The target is phosphoenolpyruvate--glycerone phosphotransferase from Bacillales.

Target sequence: MINLILVSHSEKLAAGLKELLAEMAPDTPVLLAAGLADGSIGTDASRIEETMNELTDDGLILTDIGSATMNAELALELYSGDRSVQFVEAPLVEGAFLAAVLSGQSKSLDEIVTGVKSEFG

Starting antibody Fv, numbered sequentially along each chain: VH: QVQLVQSGAEVKKPGSSVKVSCKASGYTFTSYWISWVRQAPGQGLEYLGIILPAFSVANYNEKFKGRVTITADKSTSTAYMELSSLRSEDTAVYYCARAFDMFGLEKGDKYVWGQGTMVTVSS VL: DVVMTQSPLSLPVTLGQPASISCRSSQSVLHASGINRLYWFQQRPGQSPRRLIYEASNRDSGVPDRFSGSGSGTDFTLKISRVEAEDVGVYYCMQNLGLSATFGQGTKLEIK

Predicted complex (target, then binder):
Amino acid sequence: MINLILVSHSEKLAAGLKELLAEMAPDTPVLLAAGLADGSIGTDASRIEETMNELTDDGLILTDIGSATMNAELALELYSGDRSVQFVEAPLVEGAFLAAVLSGQSKSLDEIVTGVKSEFG
Amino acid sequence: QVQLVQSGAEVKKPGSSVKVSCKASGYTFTSYWISWVRQAPGQGLEYLGIILPAFSVANYNEKFKGRVTITADKSTSTAYMELSSLRSEDTAVYYCARAFDMFGLEKGDKYVWGQGTMVTVSS
Amino acid sequence: DVVMTQSPLSLPVTLGQPASISCRSSQSVLHASGINRLYWFQQRPGQSPRRLIYEASNRDSGVPDRFSGSGSGTDFTLKISRVEAEDVGVYYCMQNLGLSATFGQGTKLEIK
């Protein structure tokens, strides 16, 4: 199943969103690349890249705001692993929900990206 | 308040299709999953599938995948279930039900059933 | 698929006596959140089903307190402390992990 990577300035926000997704999409792997190493608010491209090294399938990145998107794009440029990883522009909560449900239905990465863009693009 | 009203009984020949409607009222149609369940005469309940109207995302019981299509029309607050290639074994009462909210987390919401639609498949 | 197995399938009971219905799942229905995705439905003769119990143990509004649900993981029980004439009907358990749901076979409750 396609893994989701939630990139947020807030570790608590990302963890809470993962909890919300688990009820309707219990089988979808959700990885968190949120907050700084010391637990403070922010985003870090090297943490996003490290999280991509934990993927068990191809991945989809969703971000909360501005600099999280920039750090996600940088992490994609630096990523040297074998997984296909894409970013999609969407509202974090609604976009992650739709992506998680589609991943739990065994949709491909391209199908999920198309579905999320069609709904929120 | 919450109400699901289904289309009337149908008699169909083998090999044809049936499309049952389910009109919802009294709640925000797009925010709740709608499930479809059937019951053959004298038999138990059998799950067909579910849809979230907000995103038209549906999931099906694999037994019926390929023969069942579940859709929703947000403008009329109506869900539909279409079963193709009908057989005599498809004779049943077909129910729609408002299942749970989008995230499945609201505990006080009632699981509300439509009145059922009898579909008879005979030569 | 998660298979739901009810026992007994037929349950004759004397008015005012307790009744107990078992439901077992082929795999755990305990969600990672700690919530059992297990539901009980009642279908009175000639009527649509109605939900009695959600998440293994919580009564829906308007359901009499003589109905109670219990269990976790793979083993669940619906109890009626004192059966009344209006309780005649068929009782179904249902699991609902994610978007995939399955029903038990049903237990027909009758008054002796």

All structures, and all judgments of stronger, weaker or unchanged binding, were computed rather than measured.

## Light L99T

The light L99T mutant was predicted to be a much weaker binder than the starting design, our initial reference. Light Leu99, in CDR-L3, had rested against target Met24, and with threonine the complex could not be modelled reliably. A shorter, more polar side chain probably covered this hydrophobic spot poorly.

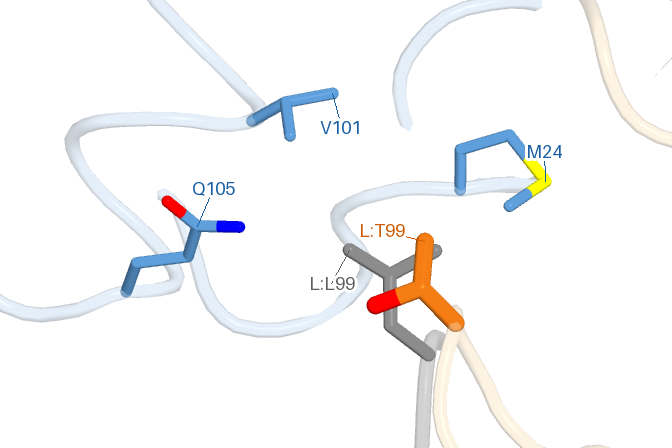
Light L99T beside target Met24, Val101 and Gln105, with the old side chain gray, the new one orange and target residues blue. In every panel, a dashed line is a polar contact in that particular model; only those that persist from model to model count as bonds in the text.

## Heavy M102L

In the heavy M102L mutant, computed binding was far weaker than in the reference. Heavy Met102, in CDR-H3, had lain against target Phe97, and leucine gave no dependable pose. Since both are hydrophobic, the difference may be shape: unbranched methionine can bend around a ring more easily.

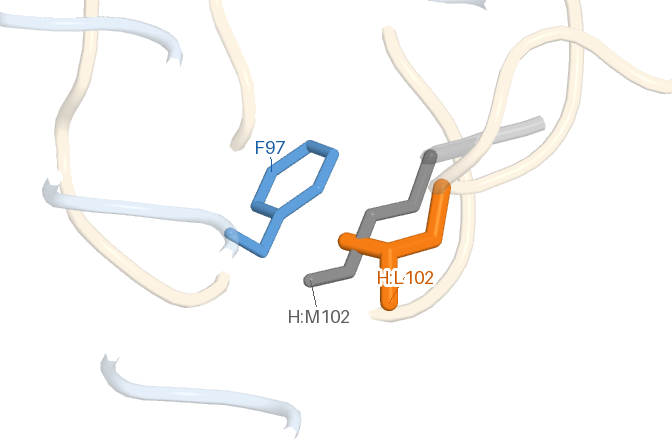
Heavy M102L beside target Phe97.

## Light L30V+L97Y

Light L30V+L97Y seemed to help predicted binding, and this mutant became the reference. In CDR-L3, light Leu97 had made no lasting contact, whereas tyrosine leaned on target Pro26 and hydrogen-bonded to Asp27, a natural fit for a ring bearing a hydroxyl. Light position 30, in CDR-L1, had no stable contact either way, though this pair alone could not apportion credit. Meanwhile, heavy Phe55 lost target Leu98 and light Leu99 lost target Met24.

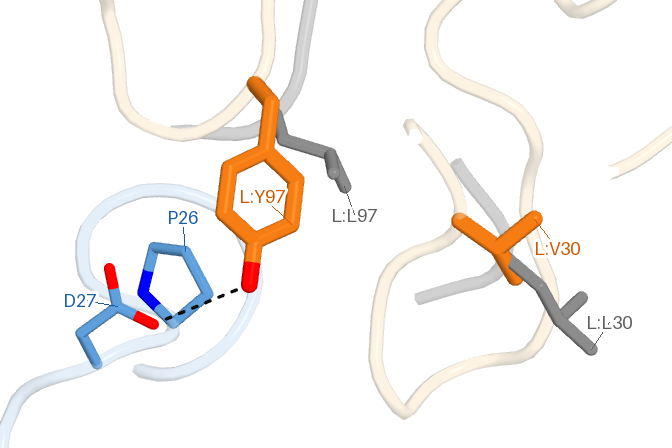
Light L30V+L97Y with target Pro26 and Asp27.

## Heavy F55R

The heavy F55R mutant appeared, by prediction, to bind much less strongly than the reference. Heavy Phe55, in CDR-H2, had nestled among target Glu94, Phe97, Glu119 and Phe120. Arginine yielded no trustworthy placement despite the nearby glutamates, suggesting that this site values an aromatic ring over a complementary charge.

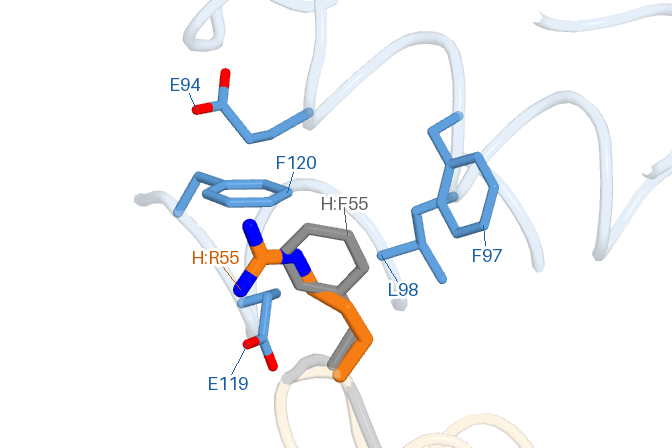
Heavy F55R among target Glu94, Phe97, Leu98, Glu119 and Phe120.

## Heavy G104L

Heavy G104L was flagged for a large predicted loss of affinity. Heavy Gly104, in CDR-H3, had only grazed target Met24, and the mutant's pose was uncertain. Leucine may not have fitted, or the loop may need a backbone conformation that favors glycine.

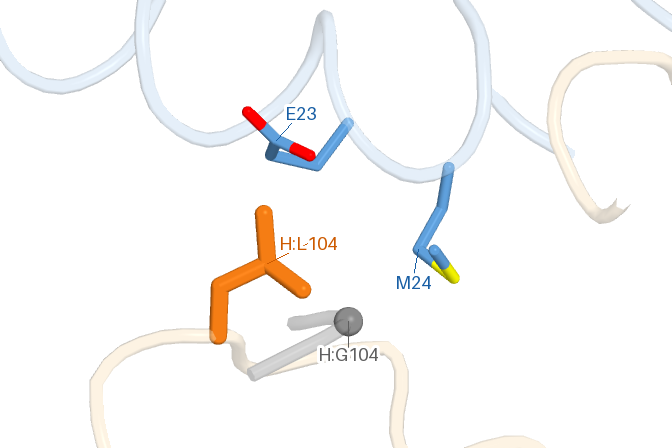
Heavy G104L laid onto the reference pose, near target Glu23 and Met24.

## Light Y97M+G98M

With light Y97M+G98M, the antibody was expected to grip the target far worse. Light Tyr97 had engaged target Pro26 and Asp27, while light Gly98 skimmed target Met24 and Pro26. No convincing complex emerged, which could reflect the missing ring and hydroxyl, added bulk at the glycine, or both.

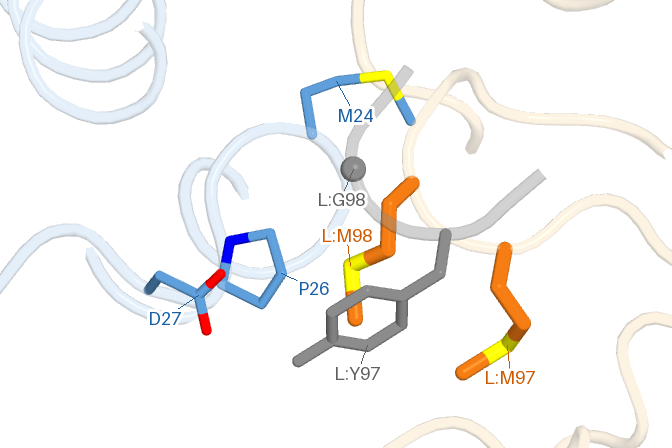
Light Y97M+G98M with target Met24, Pro26 and Asp27.

## Heavy A54L

Set against the reference, the heavy A54L mutant was a stronger predicted binder, and it was carried forward. Alanine and leucine at this CDR-H2 position both merely brushed target Glu119, so the contacts did not explain the gain.

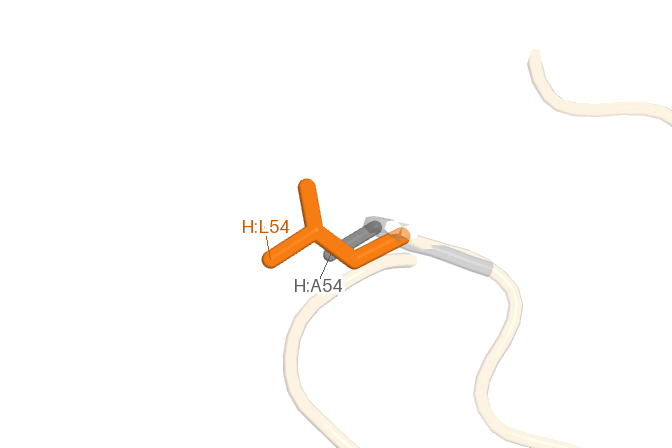
Heavy A54L, with no target residue close enough to draw.

## Heavy L105R + light Y97F

In the heavy L105R + light Y97F mutant, modelled binding was much weaker than in the reference. Heavy Leu105, in CDR-H3, had no persistent contact in that reference, and arginine added packing and a salt bridge with target Glu23. Light Phe97 kept target Pro26 but, lacking the hydroxyl, let go of Asp27. Light Ser33 also lost its hydrogen bond to target Glu23. The salt bridge apparently did not offset these losses, though either replacement could have been responsible.

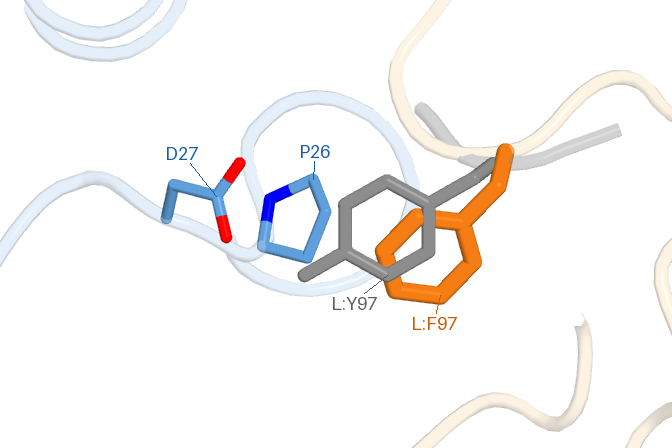
Light Y97F beside target Pro26 and Asp27.

## Light S33L+L99M

Light S33L+L99M seemed to improve computed binding and gave the next reference. In CDR-L1, light position 33 traded a hydrogen bond to target Glu23 for packing against Glu19. Light Met99 reached target Val101 and Gln105, whereas the reference's leucine had sat on target Met24. Heavy Leu105 also picked up target Leu20. Broader nonpolar packing plausibly helped, but neither replacement was made alone.

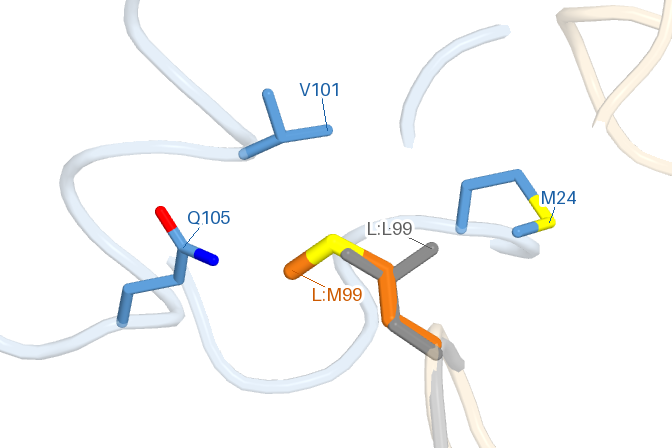
Light L99M with target Met24, Val101 and Gln105.

## Light V30L

The light V30L mutant appeared in the calculation to bind about as strongly as the reference, which kept its valine. Neither side chain engaged the target consistently. This reversal suggested that light L97Y had supplied the gain in the earlier pair.

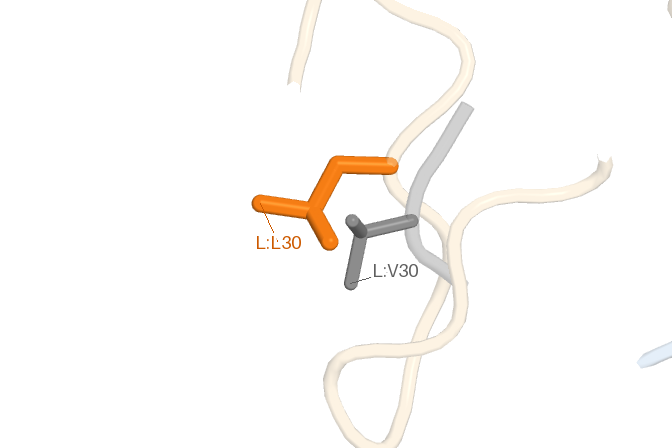
Light V30L, with no target residue near enough to show.

## Light G98K+M99W

Light G98K+M99W drew a flag for a steep drop in predicted affinity. Light Gly98 had lightly touched target Glu23, Met24 and Pro26, and light Met99 had lain along target Val101 and Gln105. The mutant could not be placed with confidence, perhaps because one or both larger side chains crowded CDR-L3.

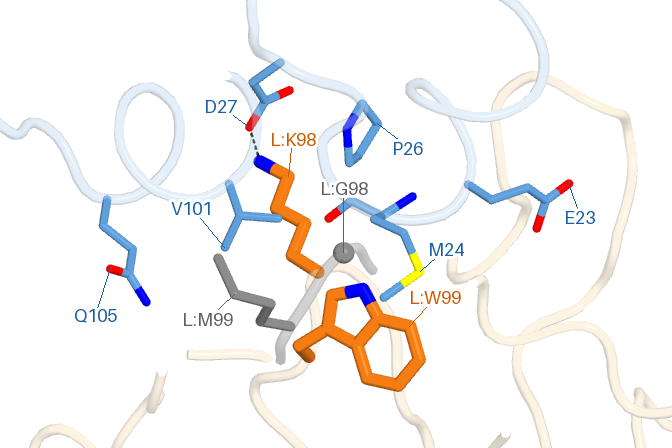
Light G98K+M99W with target Glu23, Met24, Pro26, Asp27, Val101 and Gln105.

## Heavy V57I

With heavy V57I, the predicted grip was about the same, and the reference stood. Heavy Val57, in CDR-H2, had contacted target Val101, and isoleucine reached Leu98 as well. There seemed to be room for the extra carbon but little reward.

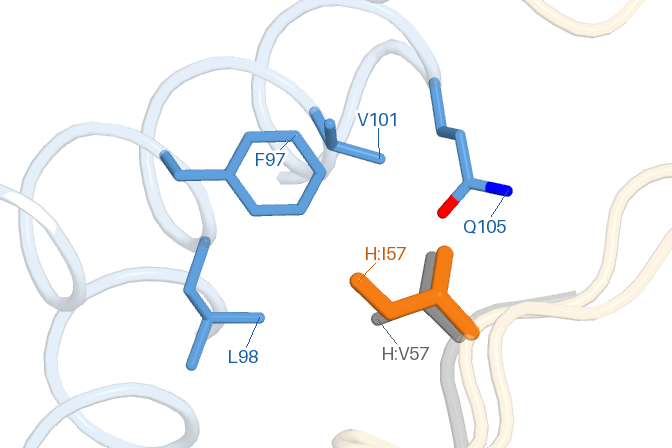
Heavy V57I near target Phe97, Leu98, Val101 and Gln105.

## Heavy F55I + light G98S

The heavy F55I + light G98S mutant was computed to be a far weaker binder than the reference. Heavy Ile55 retained target Phe97 and Leu98 but no longer reached Glu119 or Phe120. Light Ser98 stayed marginal, like the glycine, while light Tyr97 lost its packing against target Asp27. Target Glu119 gained a hydrogen bond from heavy Ser56 and a salt bridge from heavy Lys74, without rescuing the result. Losing the ring was a plausible cause, as with heavy F55R, but the serine could have contributed.

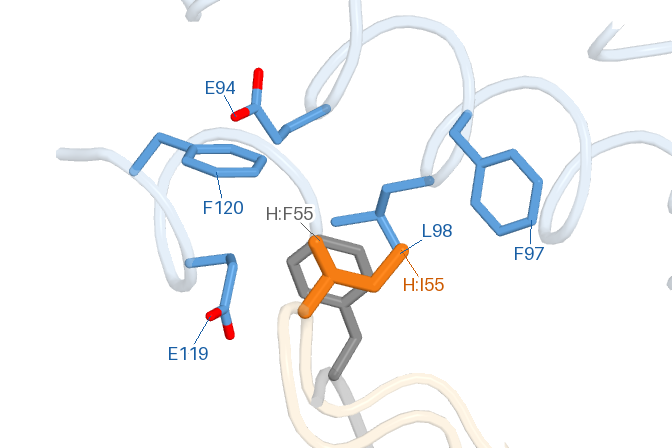
Heavy F55I among target Glu94, Phe97, Leu98, Glu119 and Phe120.

## Heavy L52V

In the heavy L52V mutant, predicted binding fell far below the reference. This CDR-H2 position touched target Phe97 both before and after. Elsewhere, light Met99 lost target Gln105, and light Leu33 gained a backbone hydrogen bond to target Glu23. The shorter valine may have shifted the antibody's seating, but the contacts hardly accounted for so large a loss.

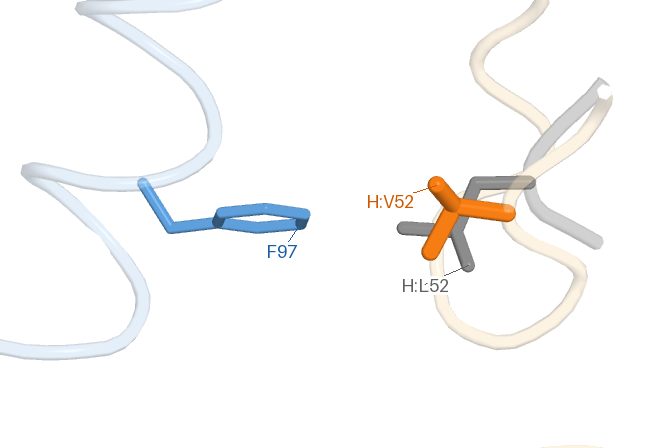
Heavy L52V beside target Phe97.

## Heavy N59Q + light Y97T

Heavy N59Q + light Y97T seemed to hurt modelled binding. Heavy Gln59, in CDR-H2, preserved the asparagine's hydrogen bond to target Gln105, whereas light Thr97 gave up target Pro26 and Asp27. Heavy Phe100 gained target Met24, and heavy Leu105 lost target Leu20. Threonine was probably too short to deliver its hydroxyl, though its effect was not isolated.

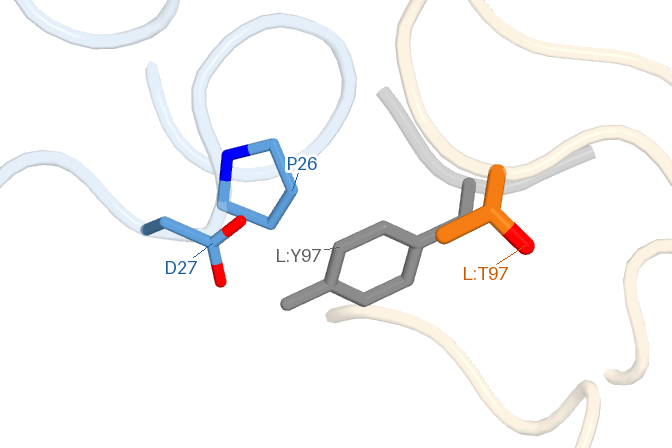
Light Y97T with target Pro26 and Asp27.

## Light M99V

The light M99V mutant was predicted to bind less strongly than the reference. Where methionine had packed against target Val101 and Gln105, valine only grazed Met24 and Val101, and heavy Val57 lost its hold on target Val101. Together with light L99T, this suggested that short, beta-branched side chains lack the necessary reach.

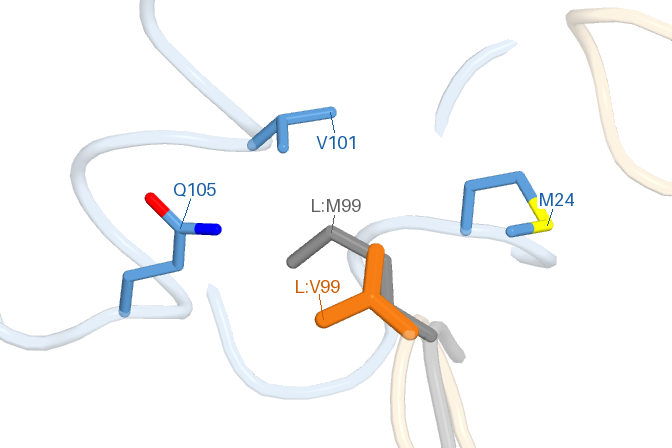
Light M99V with target Met24, Val101 and Gln105.

## The design and the target's preferences

The best design overall carried heavy A54L and light L30V+S33L+L97Y+L99M. Its interface was modelled with confidence, and it was predicted to bind far better than the start.

Final sequence: VH: QVQLVQSGAEVKKPGSSVKVSCKASGYTFTSYWISWVRQAPGQGLEYLGIILPLFSVANYNEKFKGRVTITADKSTSTAYMELSSLRSEDTAVYYCARAFDMFGLEKGDKYVWGQGTMVTVSS VL: DVVMTQSPLSLPVTLGQPASISCRSSQSVVHALGINRLYWFQQRPGQSPRRLIYEASNRDSGVPDRFSGSGSGTDFTLKISRVEAEDVGVYYCMQNYGMSATFGQGTKLEIK

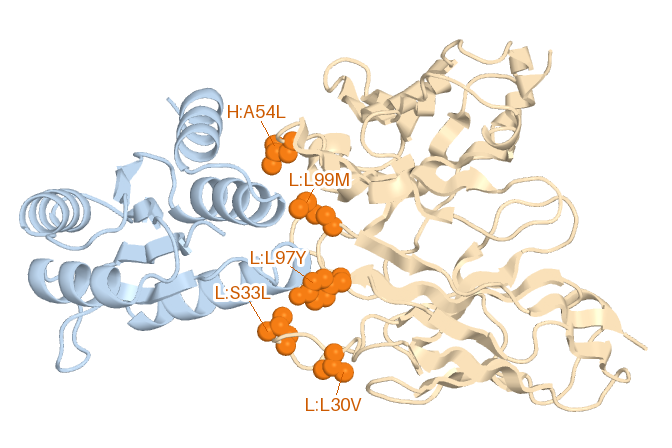
The final complex, with the target pale blue, the antibody pale orange and side chains that differ from the start as orange spheres.

The predictions favor a closely fitted hydrophobic cluster around target Phe97, with an aromatic ring at heavy 55, leucine at heavy 52 and flexible methionine at heavy 102. They favor tyrosine at light 97, facing target Pro26 and Asp27, and a long, flexible side chain at light 99, reaching target Val101 and Gln105. Leucine is preferred at heavy 54 for unclear reasons, while light Leu33 has support only as part of a pair. Heavy 57 accepts valine or isoleucine, and light 30 valine or leucine.

Several other modelled contacts were never varied: heavy Trp33 and Phe103 on target Phe97, light His31 and Arg37 on target Glu23, and the backbone of heavy Ala58 on target Gln105.

The predictions argue against shortening heavy 52 or light 99, branching heavy 102, putting arginine at heavy 55 or adding bulk at heavy Gly104. Replacing light Tyr97 or Gly98 also looks unfavorable, though only paired replacements tested this. New salt bridges did not rescue mutants that gave up existing packing and hydrogen bonds.